Reading a predicted interface: a minibinder against a HigA2-like helix-turn-helix protein

The target is a bacterial HigA2-like helix-turn-helix domain-containing protein.

Target sequence: MTQDDLDLVRGSGNIFRDFGDQNADLEQLRCLLAAEIIKVLDEQALTVREASQRSGFAAADFSRVRQVNLGRFTVDHLMLMLERLDQKVEVSVKVKQQT

Starting minibinder, the first incumbent: MSEKEKKKKLKKDLKKFKKNLEKVEKEKDEKKIEEYLEIVQSQAYNVIPSLKGKPLMPLLGFLQVAQKQKDLEYLSVIKNVIKNVIKEVDKELN

In silico complex, binder last:
Amino acid sequence: MTQDDLDLVRGSGNIFRDFGDQNADLEQLRCLLAAEIIKVLDEQALTVREASQRSGFAAADFSRVRQVNLGRFTVDHLMLMLERLDQKVEVSVKVKQQT
Amino acid sequence: MSEKEKKKKLKKDLKKFKKNLEKVEKEKDEKKIEEYLEIVQSQAYNVIPSLKGKPLMPLLGFLQVAQKQKDLEYLSVIKNVIKNVIKEVDKELN
Repeated sequence: MTQDDLDLVRGSGNIFRDFGDQNADLEQLRCLLAAEIIKVLDEQALTVREASQRSGFAAADFSRVRQVNLGRFTVDHLMLMLERLDQKVEVSVKVKQQT
Repeated sequence: MSEKEKKKKLKKDLKKFKKNLEKVEKEKDEKKIEEYLEIVQSQAYNVIPSLKGKPLMPLLGFLQVAQKQKDLEYLSVIKNVIKNVIKEVDKELN
């Protein structure tokens, strides 16, 4: 048993929230959508150029997603990128009051 | 702690972080990958406050999201992100 095993930091499950991001759930959602885009690119062996040709979005958009440079992507932008790659995003929403 | 001591500690923490990131990248056993990812996620909390986390923070948030899926299809995504995290760590280590 090492010291590291005894001192593991586990956080809340949302690292953006743990470090004070006011939009933590939105950032986590953007990360999830971006991960799905990368998964499609990897599974179909698409270059960013091929993804651009198929989707009509710029190759630079796919390059930014691959580098996880998500700064200016809105949720709808990322969802549309998935749709143009023939993926359907199924959305489920639960709303809770913050306490 | 002085600024010099803070930088020295950060570099030490980044080297430990990188070593475990490389274990995830090289490992093929799914159970061991999950074990190393828990360690990596914990170690992330040591490095983010000192870096202000701009490029590293979203990468680590992404890694956390991908890890939560617990889906074999996400293993390639996880390893791809790990390569990007290592790149950003190397930039900080020079």

Structures and outcomes alike are computed, not measured: every verdict that a mutation raises, lowers or preserves binding is a prediction.

Identify the impact of S42T + Y45K + N84F on the predicted binding strength of the starting design. Ser42 and Tyr45 sit on the binder's second helix. Ser42 packs against the target's Leu8 and Val9 and hydrogen-bonds to the backbone of Val9; Tyr45 packs against Val9, Ile15, Asp18 and Phe19 and hydrogen-bonds to Asp18. Asn84, on the fourth helix, hydrogen-bonds to the backbone of Arg66.

Result: Binding strength is predicted to decrease by a large margin, and the starting design remains the incumbent. The modelled complex no longer settles into a trustworthy arrangement, so there are no new contacts to read. Lysine lacks the aromatic ring that tyrosine offers Phe19, which may contribute, but the three mutations cannot be separated.

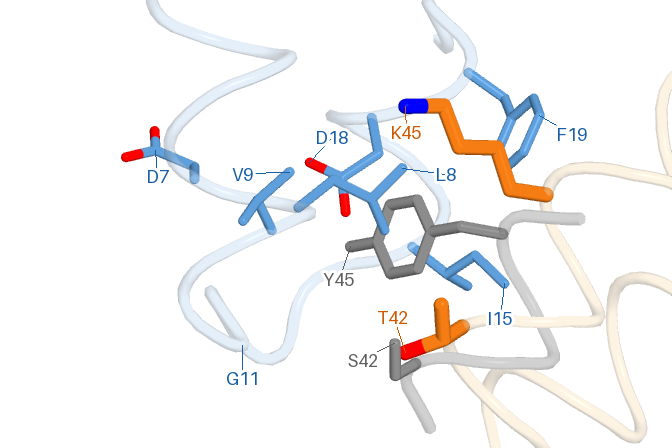
Close-up of Y45K and S42T beside the target's Leu8, Val9, Ile15, Asp18 and Phe19, with old side chains gray, new ones orange and target residues blue. The close-ups each come from a single predicted structure, whose polar contacts are dashed; the text goes by what most predictions agree on, which may be fewer bonds.

What is the expected affinity change for the G61N + K68R + E73Y variant? Gly61, on the binder's third helix, lies lightly against the target's Ile15, Phe16 and Cys31. Lys68, further along that helix, packs against Gly13 and hydrogen-bonds to its backbone. Glu73, on the fourth helix, forms a salt bridge with Lys39 but also sits near the like-charged Glu43.

Result: A large decrease is expected, and the incumbent stays. Again the model gives no dependable placement for the new side chains. Asparagine brings bulk and polarity to a spot where glycine had neither, a plausible problem, though the other two mutations may share the blame.

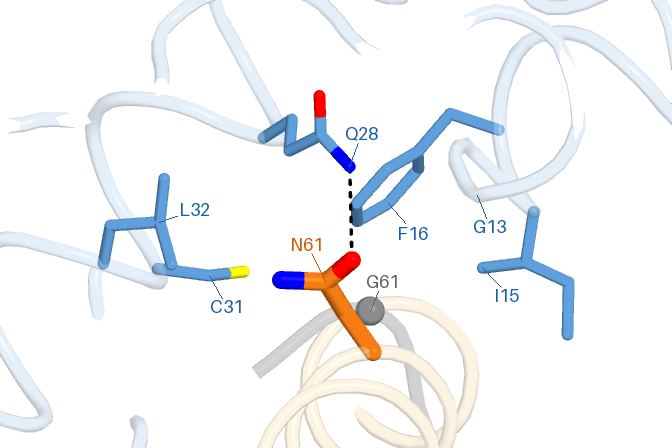
Close-up of G61N beside the target's Ile15, Phe16, Cys31 and Leu32.

Should the E38A + M57S + F62R variant be considered a downgrade from the incumbent? Glu38, on helix two, makes only slight contact with the target's Leu8 and Arg10. Met57 and Phe62 are on helix three: Met57 packs against Phe16 and Phe19, while Phe62 packs against Cys31, Ala34, Ala35, Ile38 and Val68.

Result: Yes, a steep downgrade by prediction, so nothing is carried forward. The complex is not modelled with confidence. Two greasy side chains facing a mostly nonpolar surface are replaced by polar or charged ones, which probably costs hydrophobic packing; which loss matters more is unknown.

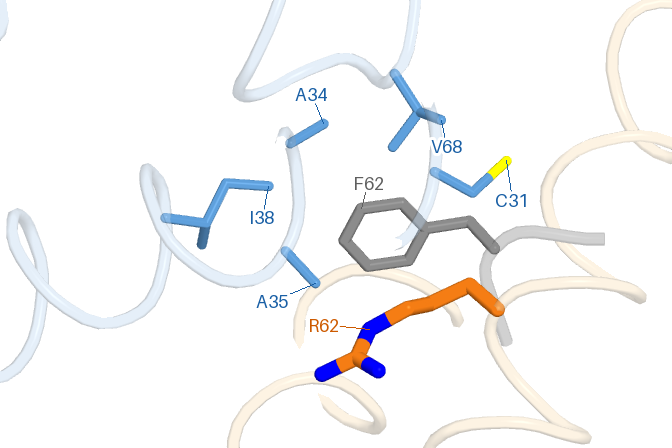
Close-up of F62R, the variant laid onto the earlier design's pose, beside the target's Cys31, Ala34, Ala35, Ile38 and Val68.

Identify the impact of I48K + E73G + N80R on predicted binding strength. Ile48, on helix two, packs against the target's Ile15 and Phe19. On helix four, Glu73 makes its salt bridge with Lys39 close to Glu43, and Asn80 lies lightly against Ile38, Asp42 and Arg66.

Result: Binding strength is predicted to increase, and this variant becomes the incumbent. Lys48 still packs against Phe19 but loses Ile15. Gly73 gives up the salt bridge with Lys39, while Arg80 gains one with Asp42, despite sitting near the like-charged Arg66. The new charge pairing may help, but this round does not show which mutation is responsible.

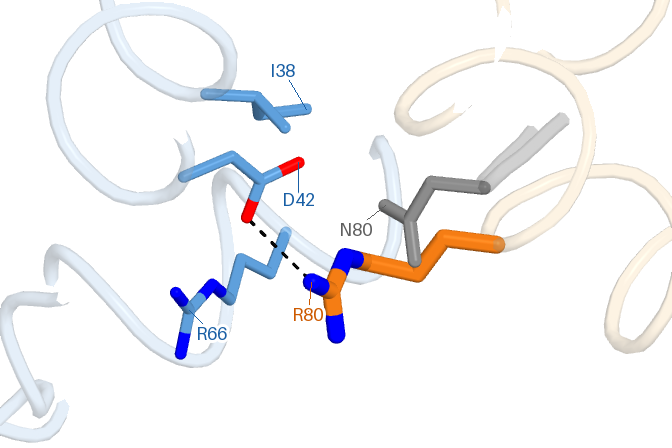
Close-up of N80R beside the target's Ile38, Asp42 and Arg66.

What is the expected affinity change when N84I + E88Y is added to the new incumbent? Both positions are on helix four. Asn84 now makes only slight contact with the target's Arg66 and Gln67, and Glu88 has no steady contact with the target.

Result: An increase is expected, and both mutations are carried forward. Ile84 packs against Gln67, whereas Tyr88 still finds no steady partner on the target. The extra nonpolar surface at position 84 is a reasonable explanation, although a contribution from position 88 cannot be excluded.

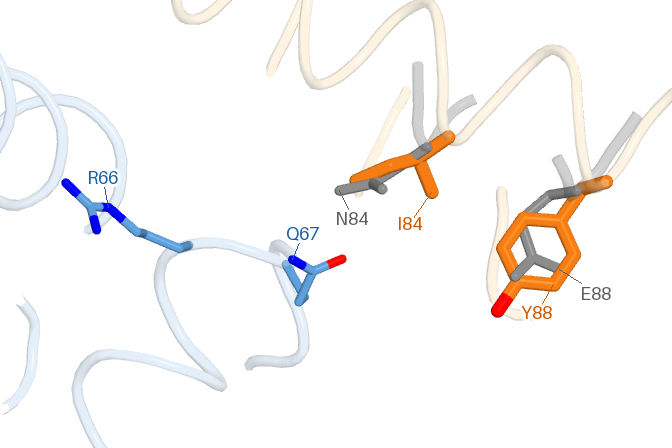
Close-up of N84I and E88Y beside the target's Arg66 and Gln67.

Is the E35Y + L59I + Y74W variant a downgrade from the incumbent? Glu35, on helix two, has no steady target contact. Leu59, on helix three, packs against Val68. Tyr74, on helix four, packs against Ala35 and Lys39 and hydrogen-bonds to Glu36.

Result: Yes, a large downgrade by prediction, and the incumbent stands. Tyr35 only grazes Thr2 and Asp5, and Ile59 keeps Val68. Trp74 packs against Ala35, Glu36 and Lys39 but no longer hydrogen-bonds to Glu36. That lost bond may matter, yet it hardly accounts for so large a fall by itself.

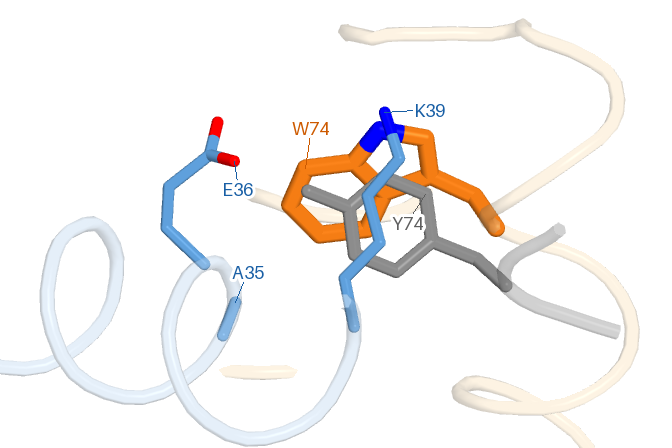
Close-up of Y74W beside the target's Ala35, Glu36 and Lys39.

Identify the impact of V24I + K48I on predicted binding strength. Val24, on helix one, has no steady contact with the target. Lys48 packs against Phe19, and this mutation restores the isoleucine of the starting design.

Result: Binding strength is predicted to decrease, so Lys48 is retained. Ile24 remains out of contact, while Ile48 regains Ile15 alongside Phe19. Nearby, Tyr45 regains Ile15 and Pro49 regains Phe19, though Leu51 loses Phe19. The contacts do not explain the decline: the listed packing grows, yet the prediction worsens.

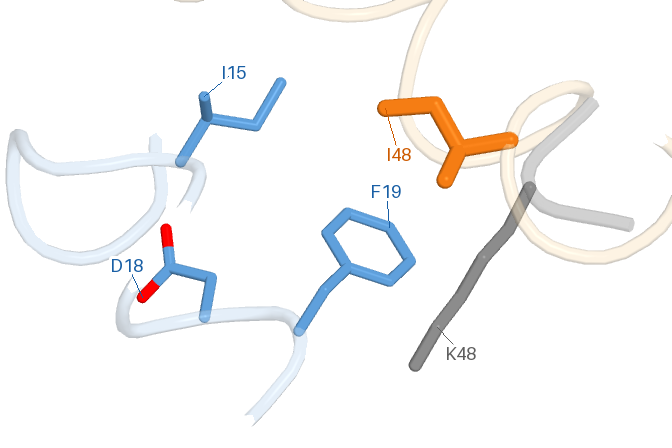
Close-up of K48I beside the target's Ile15, Asp18 and Phe19.

What is the expected affinity change for M57G + F62Y + D71A? On helix three, Met57 packs against the target's Ile15, Phe16 and Phe19, and Phe62 packs against Ala35, Ile38 and Val68. Asp71, in the loop before helix four, forms a salt bridge with Lys39 but lies near the like-charged Glu43.

Result: A large decrease is expected, and none of the three is kept. The variant has no reliable modelled pose. Glycine removes all of methionine's nonpolar side chain, a likely cost among Ile15, Phe16 and Phe19, but the effects of the other mutations remain tangled with it.

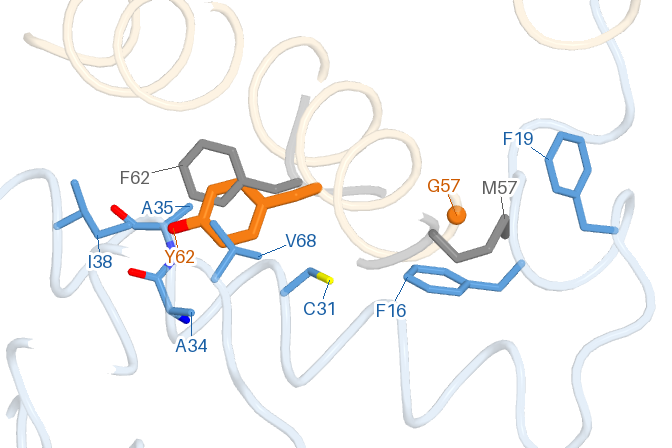
Close-up of F62Y and M57G beside the target's Phe16, Phe19, Ala35, Ile38 and Val68.

Should E35K + K48I + F62W be considered a downgrade from the incumbent? Glu35 has no steady target contact, Lys48 packs against Phe19, and Phe62 packs against Ala35, Ile38 and Val68.

Result: Yes, a downgrade by prediction, and the incumbent is unchanged. Lys35 forms a salt bridge with the target's Asp5, Ile48 packs against Ile15 and Phe19, and Trp62 keeps all three of phenylalanine's partners. These contacts look favorable, so they do not explain the result. It does agree with the earlier round in which isoleucine at position 48 also fares worse than lysine.

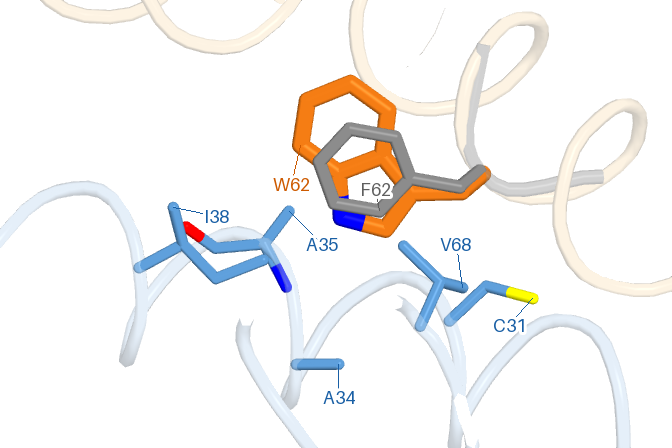
Close-up of F62W beside the target's Ala35, Ile38 and Val68.

Identify the impact of E38Y + L59F + Q64H on predicted binding strength. Glu38 now forms a salt bridge with the target's Arg10, and Leu59 packs against Val68. Gln64, on helix three, packs against Asn14 and Ile15 and hydrogen-bonds to the backbone of Gly13 and Ile15.

Result: Binding strength is predicted to decrease greatly, and the incumbent remains. Tyr38 packs against Arg10 without the salt bridge, Phe59 loses steady contact with the target, and His64 packs against Gly13 without either backbone hydrogen bond. Several useful contacts disappear together, which fits the fall but does not rank the causes.

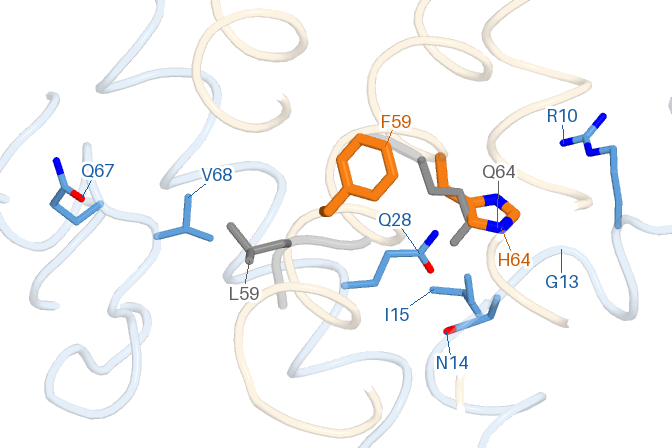
Close-up of Q64H and L59F beside the target's Gly13, Asn14, Ile15 and Val68.

What is the expected affinity change for Q64E + Y74R + R80H? Gln64 has the contacts just described. Tyr74 packs against Ala35 and Lys39 and hydrogen-bonds to Glu36, while Arg80 forms its salt bridge with Asp42 near Arg66.

Result: None to speak of; the incumbent stays in place. Glu64 keeps its packing and the hydrogen bond to the backbone of Ile15, losing the one to Gly13. Arg74 hydrogen-bonds to the backbone of Ala35 and packs against Lys39, and His80 hydrogen-bonds to and packs against Gln67. The replacement polar contacts may roughly compensate for those lost.

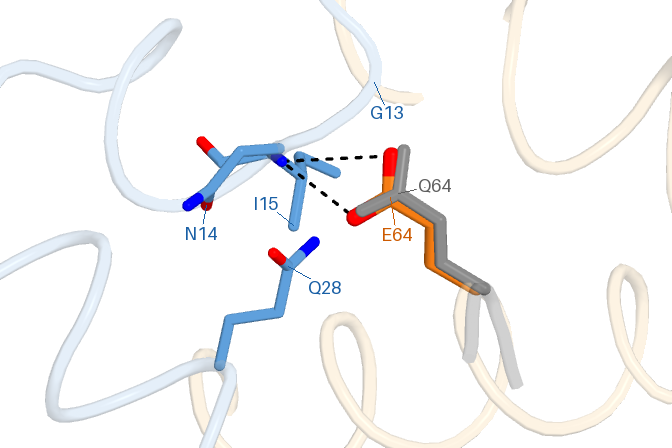
Close-up of Q64E beside the target's Gly13, Asn14 and Ile15.

Is the S42V + L60F + S76Q variant a downgrade from the incumbent? Ser42 packs against Leu8 and Val9 and hydrogen-bonds to the backbone of Val9. Leu60, on helix three, packs against Ile15, and Ser76, on helix four, only skims Asp42.

Result: Yes, a downgrade by prediction, so no mutation is adopted. Val42 keeps Val9 but loses Leu8 and the hydrogen bond, Phe60 still packs against Ile15, and Gln76 packs against Asp42. Valine has no hydroxyl to replace serine's, a likely cost, though the other two mutations could also contribute.

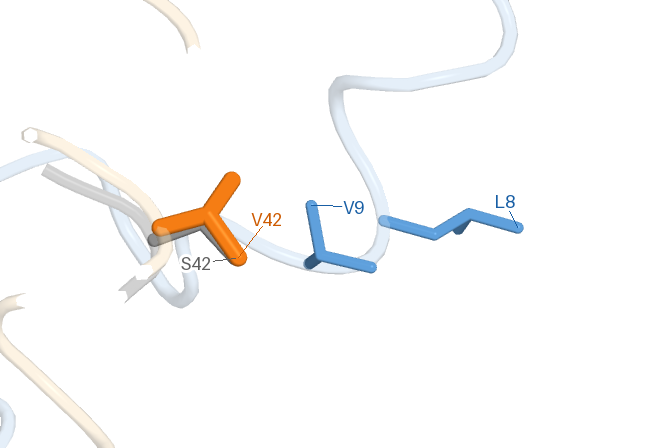
Close-up of S42V beside the target's Leu8 and Val9.

Identify the impact of E35H + L51M + F62L on predicted binding strength. Glu35 has no steady target contact; Leu51, in the loop after helix two, packs against Phe19; and Phe62 packs against Ala35, Ile38 and Val68.

Result: Binding strength is predicted to increase by a large margin, and the variant becomes the incumbent. His35 and Met51 have no steady target contact, but Leu62 packs against Cys31, Ala34, Ala35 and Val68. On helix four, Ser76 gains a hydrogen bond to Asp42. A compact, nonpolar leucine may suit this surface better than a bulky ring, though the bundle does not prove it.

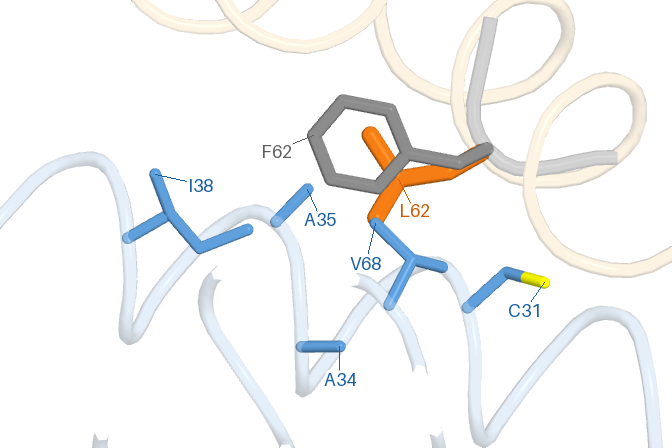
Close-up of F62L beside the target's Cys31, Ala34, Ala35, Ile38 and Val68.

What is the expected affinity change for G61L + L62F + Q64Y? Gly61 lightly touches Ile15, Phe16 and Cys31. Leu62 has the packing just gained, and Gln64 packs against Asn14 and hydrogen-bonds to the backbone of Ile15.

Result: A large decrease is expected, and the incumbent holds. The binder shifts on the target. Leu61 packs against Cys31, Ala35 and Val68, but Phe62 loses steady contact and Tyr64 turns to Phe16 and Leu32. Ser42 also loses its contacts with Leu8 and Val9. Added bulk at position 61 may displace its neighbors, though all three mutations are suspects.

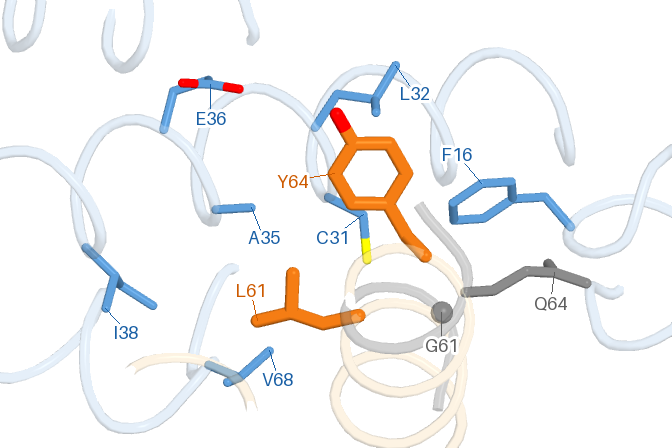
Close-up of Q64Y and G61L beside the target's Phe16, Cys31, Leu32, Ala35 and Val68.

Should P49L + Q64Y be considered a downgrade from the incumbent? Pro49, on helix two, has no steady target contact, while Gln64 packs against Asn14 and hydrogen-bonds to the backbone of Ile15.

Result: Yes, a large downgrade by prediction, and neither mutation is kept. Leu49 remains out of contact. Tyr64 packs against Gly13 but loses glutamine's hydrogen bond, and Lys68 loses its own to the backbone of Gly13. The lost polar contacts make position 64 the likelier source, without clearing position 49.

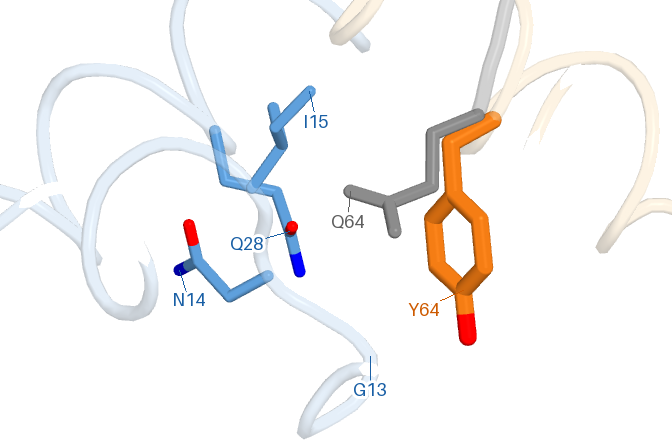
Close-up of Q64Y beside the target's Gly13, Asn14 and Ile15.

Identify the impact of S42A + G61V + Q69M on predicted binding strength. Ser42 packs against Leu8 and Val9 and hydrogen-bonds to the backbone of Val9, Gly61 lies lightly against Ile15, Phe16 and Cys31, and Gln69, on helix three, just reaches Leu32.

Result: Binding strength is predicted to decrease by a large margin, and the incumbent is retained. The binder shifts again. Ala42 and Met69 have no steady target contact, and Val61 packs against Cys31, while Met57 loses Ile15 and Phe19 and Leu59 loses Val68. Bulk at position 61 and the missing serine hydroxyl are both plausible causes.

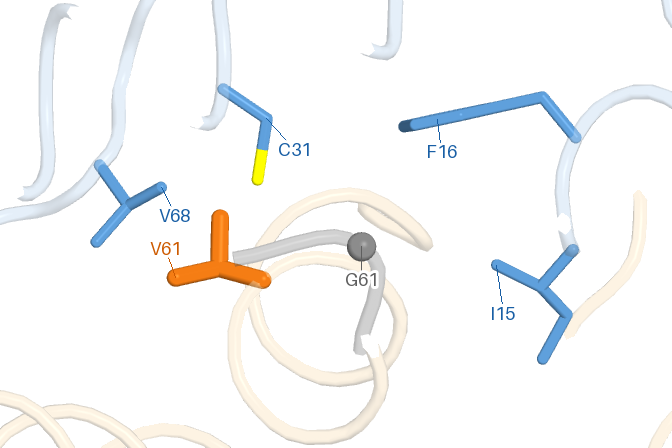
Close-up of G61V beside the target's Ile15, Phe16, Cys31 and Val68.

The overall best is therefore the incumbent set by E35H + L51M + F62L, which also carries I48K, E73G, N80R, N84I and E88Y. It is predicted to bind far better than the starting design.

Final sequence: MSEKEKKKKLKKDLKKFKKNLEKVEKEKDEKKIEHYLEIVQSQAYNVKPSMKGKPLMPLLGLLQVAQKQKDLGYLSVIKRVIKIVIKYVDKELN

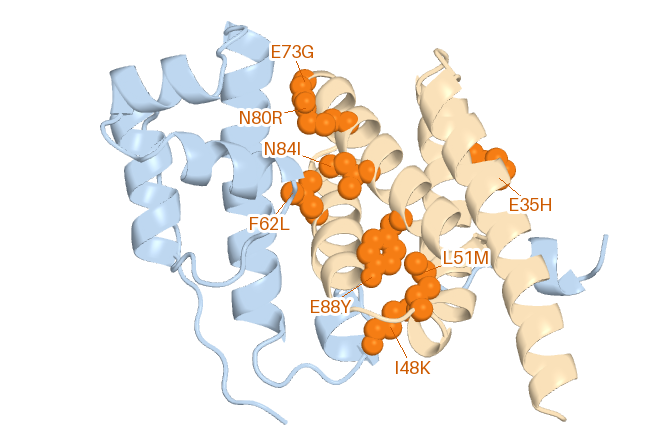
The whole final complex, with the target pale blue, the binder pale orange and the side chains that differ from the start shown as orange spheres.

What does this target want from a binder? The predictions favor a nonpolar core on helix three. Met57 meets Ile15, Phe16 and Phe19; Leu59 meets Val68; and Leu62 meets Cys31, Ala34, Ala35 and Val68. At position 62, leucine belongs to the most improved variant, while arginine, tyrosine, tryptophan and a return to phenylalanine all appear in weaker ones. Gly61 is best left alone: asparagine, leucine and valine each accompany a large predicted loss, even when the larger side chains gain contacts.

Around this core, the predictions favor small or polar side chains that can hydrogen-bond. Ser42 serves the backbone of Val9, and threonine, valine and alanine all appear in losing variants. Position 64 favors glutamine, with glutamate tolerated in a neutral bundle; both bond to the backbone of Ile15, whereas histidine and tyrosine do not. Tyr45 and Lys68 also make polar contacts worth preserving. Lysine is favored over isoleucine at position 48, for reasons the contacts leave open.

On helix four, Tyr74 and Val77 pack near Lys39, Arg80 pairs with Asp42, and Ile84 covers Gln67. Position 80 may also accept histidine, and position 74 arginine, since both occur in the neutral variant. What to avoid is bulk at position 61, polar replacements in the nonpolar core, and the assumption that more contacts mean stronger predicted binding. Because most mutations are tested in groups, these remain preferences, not proven rules.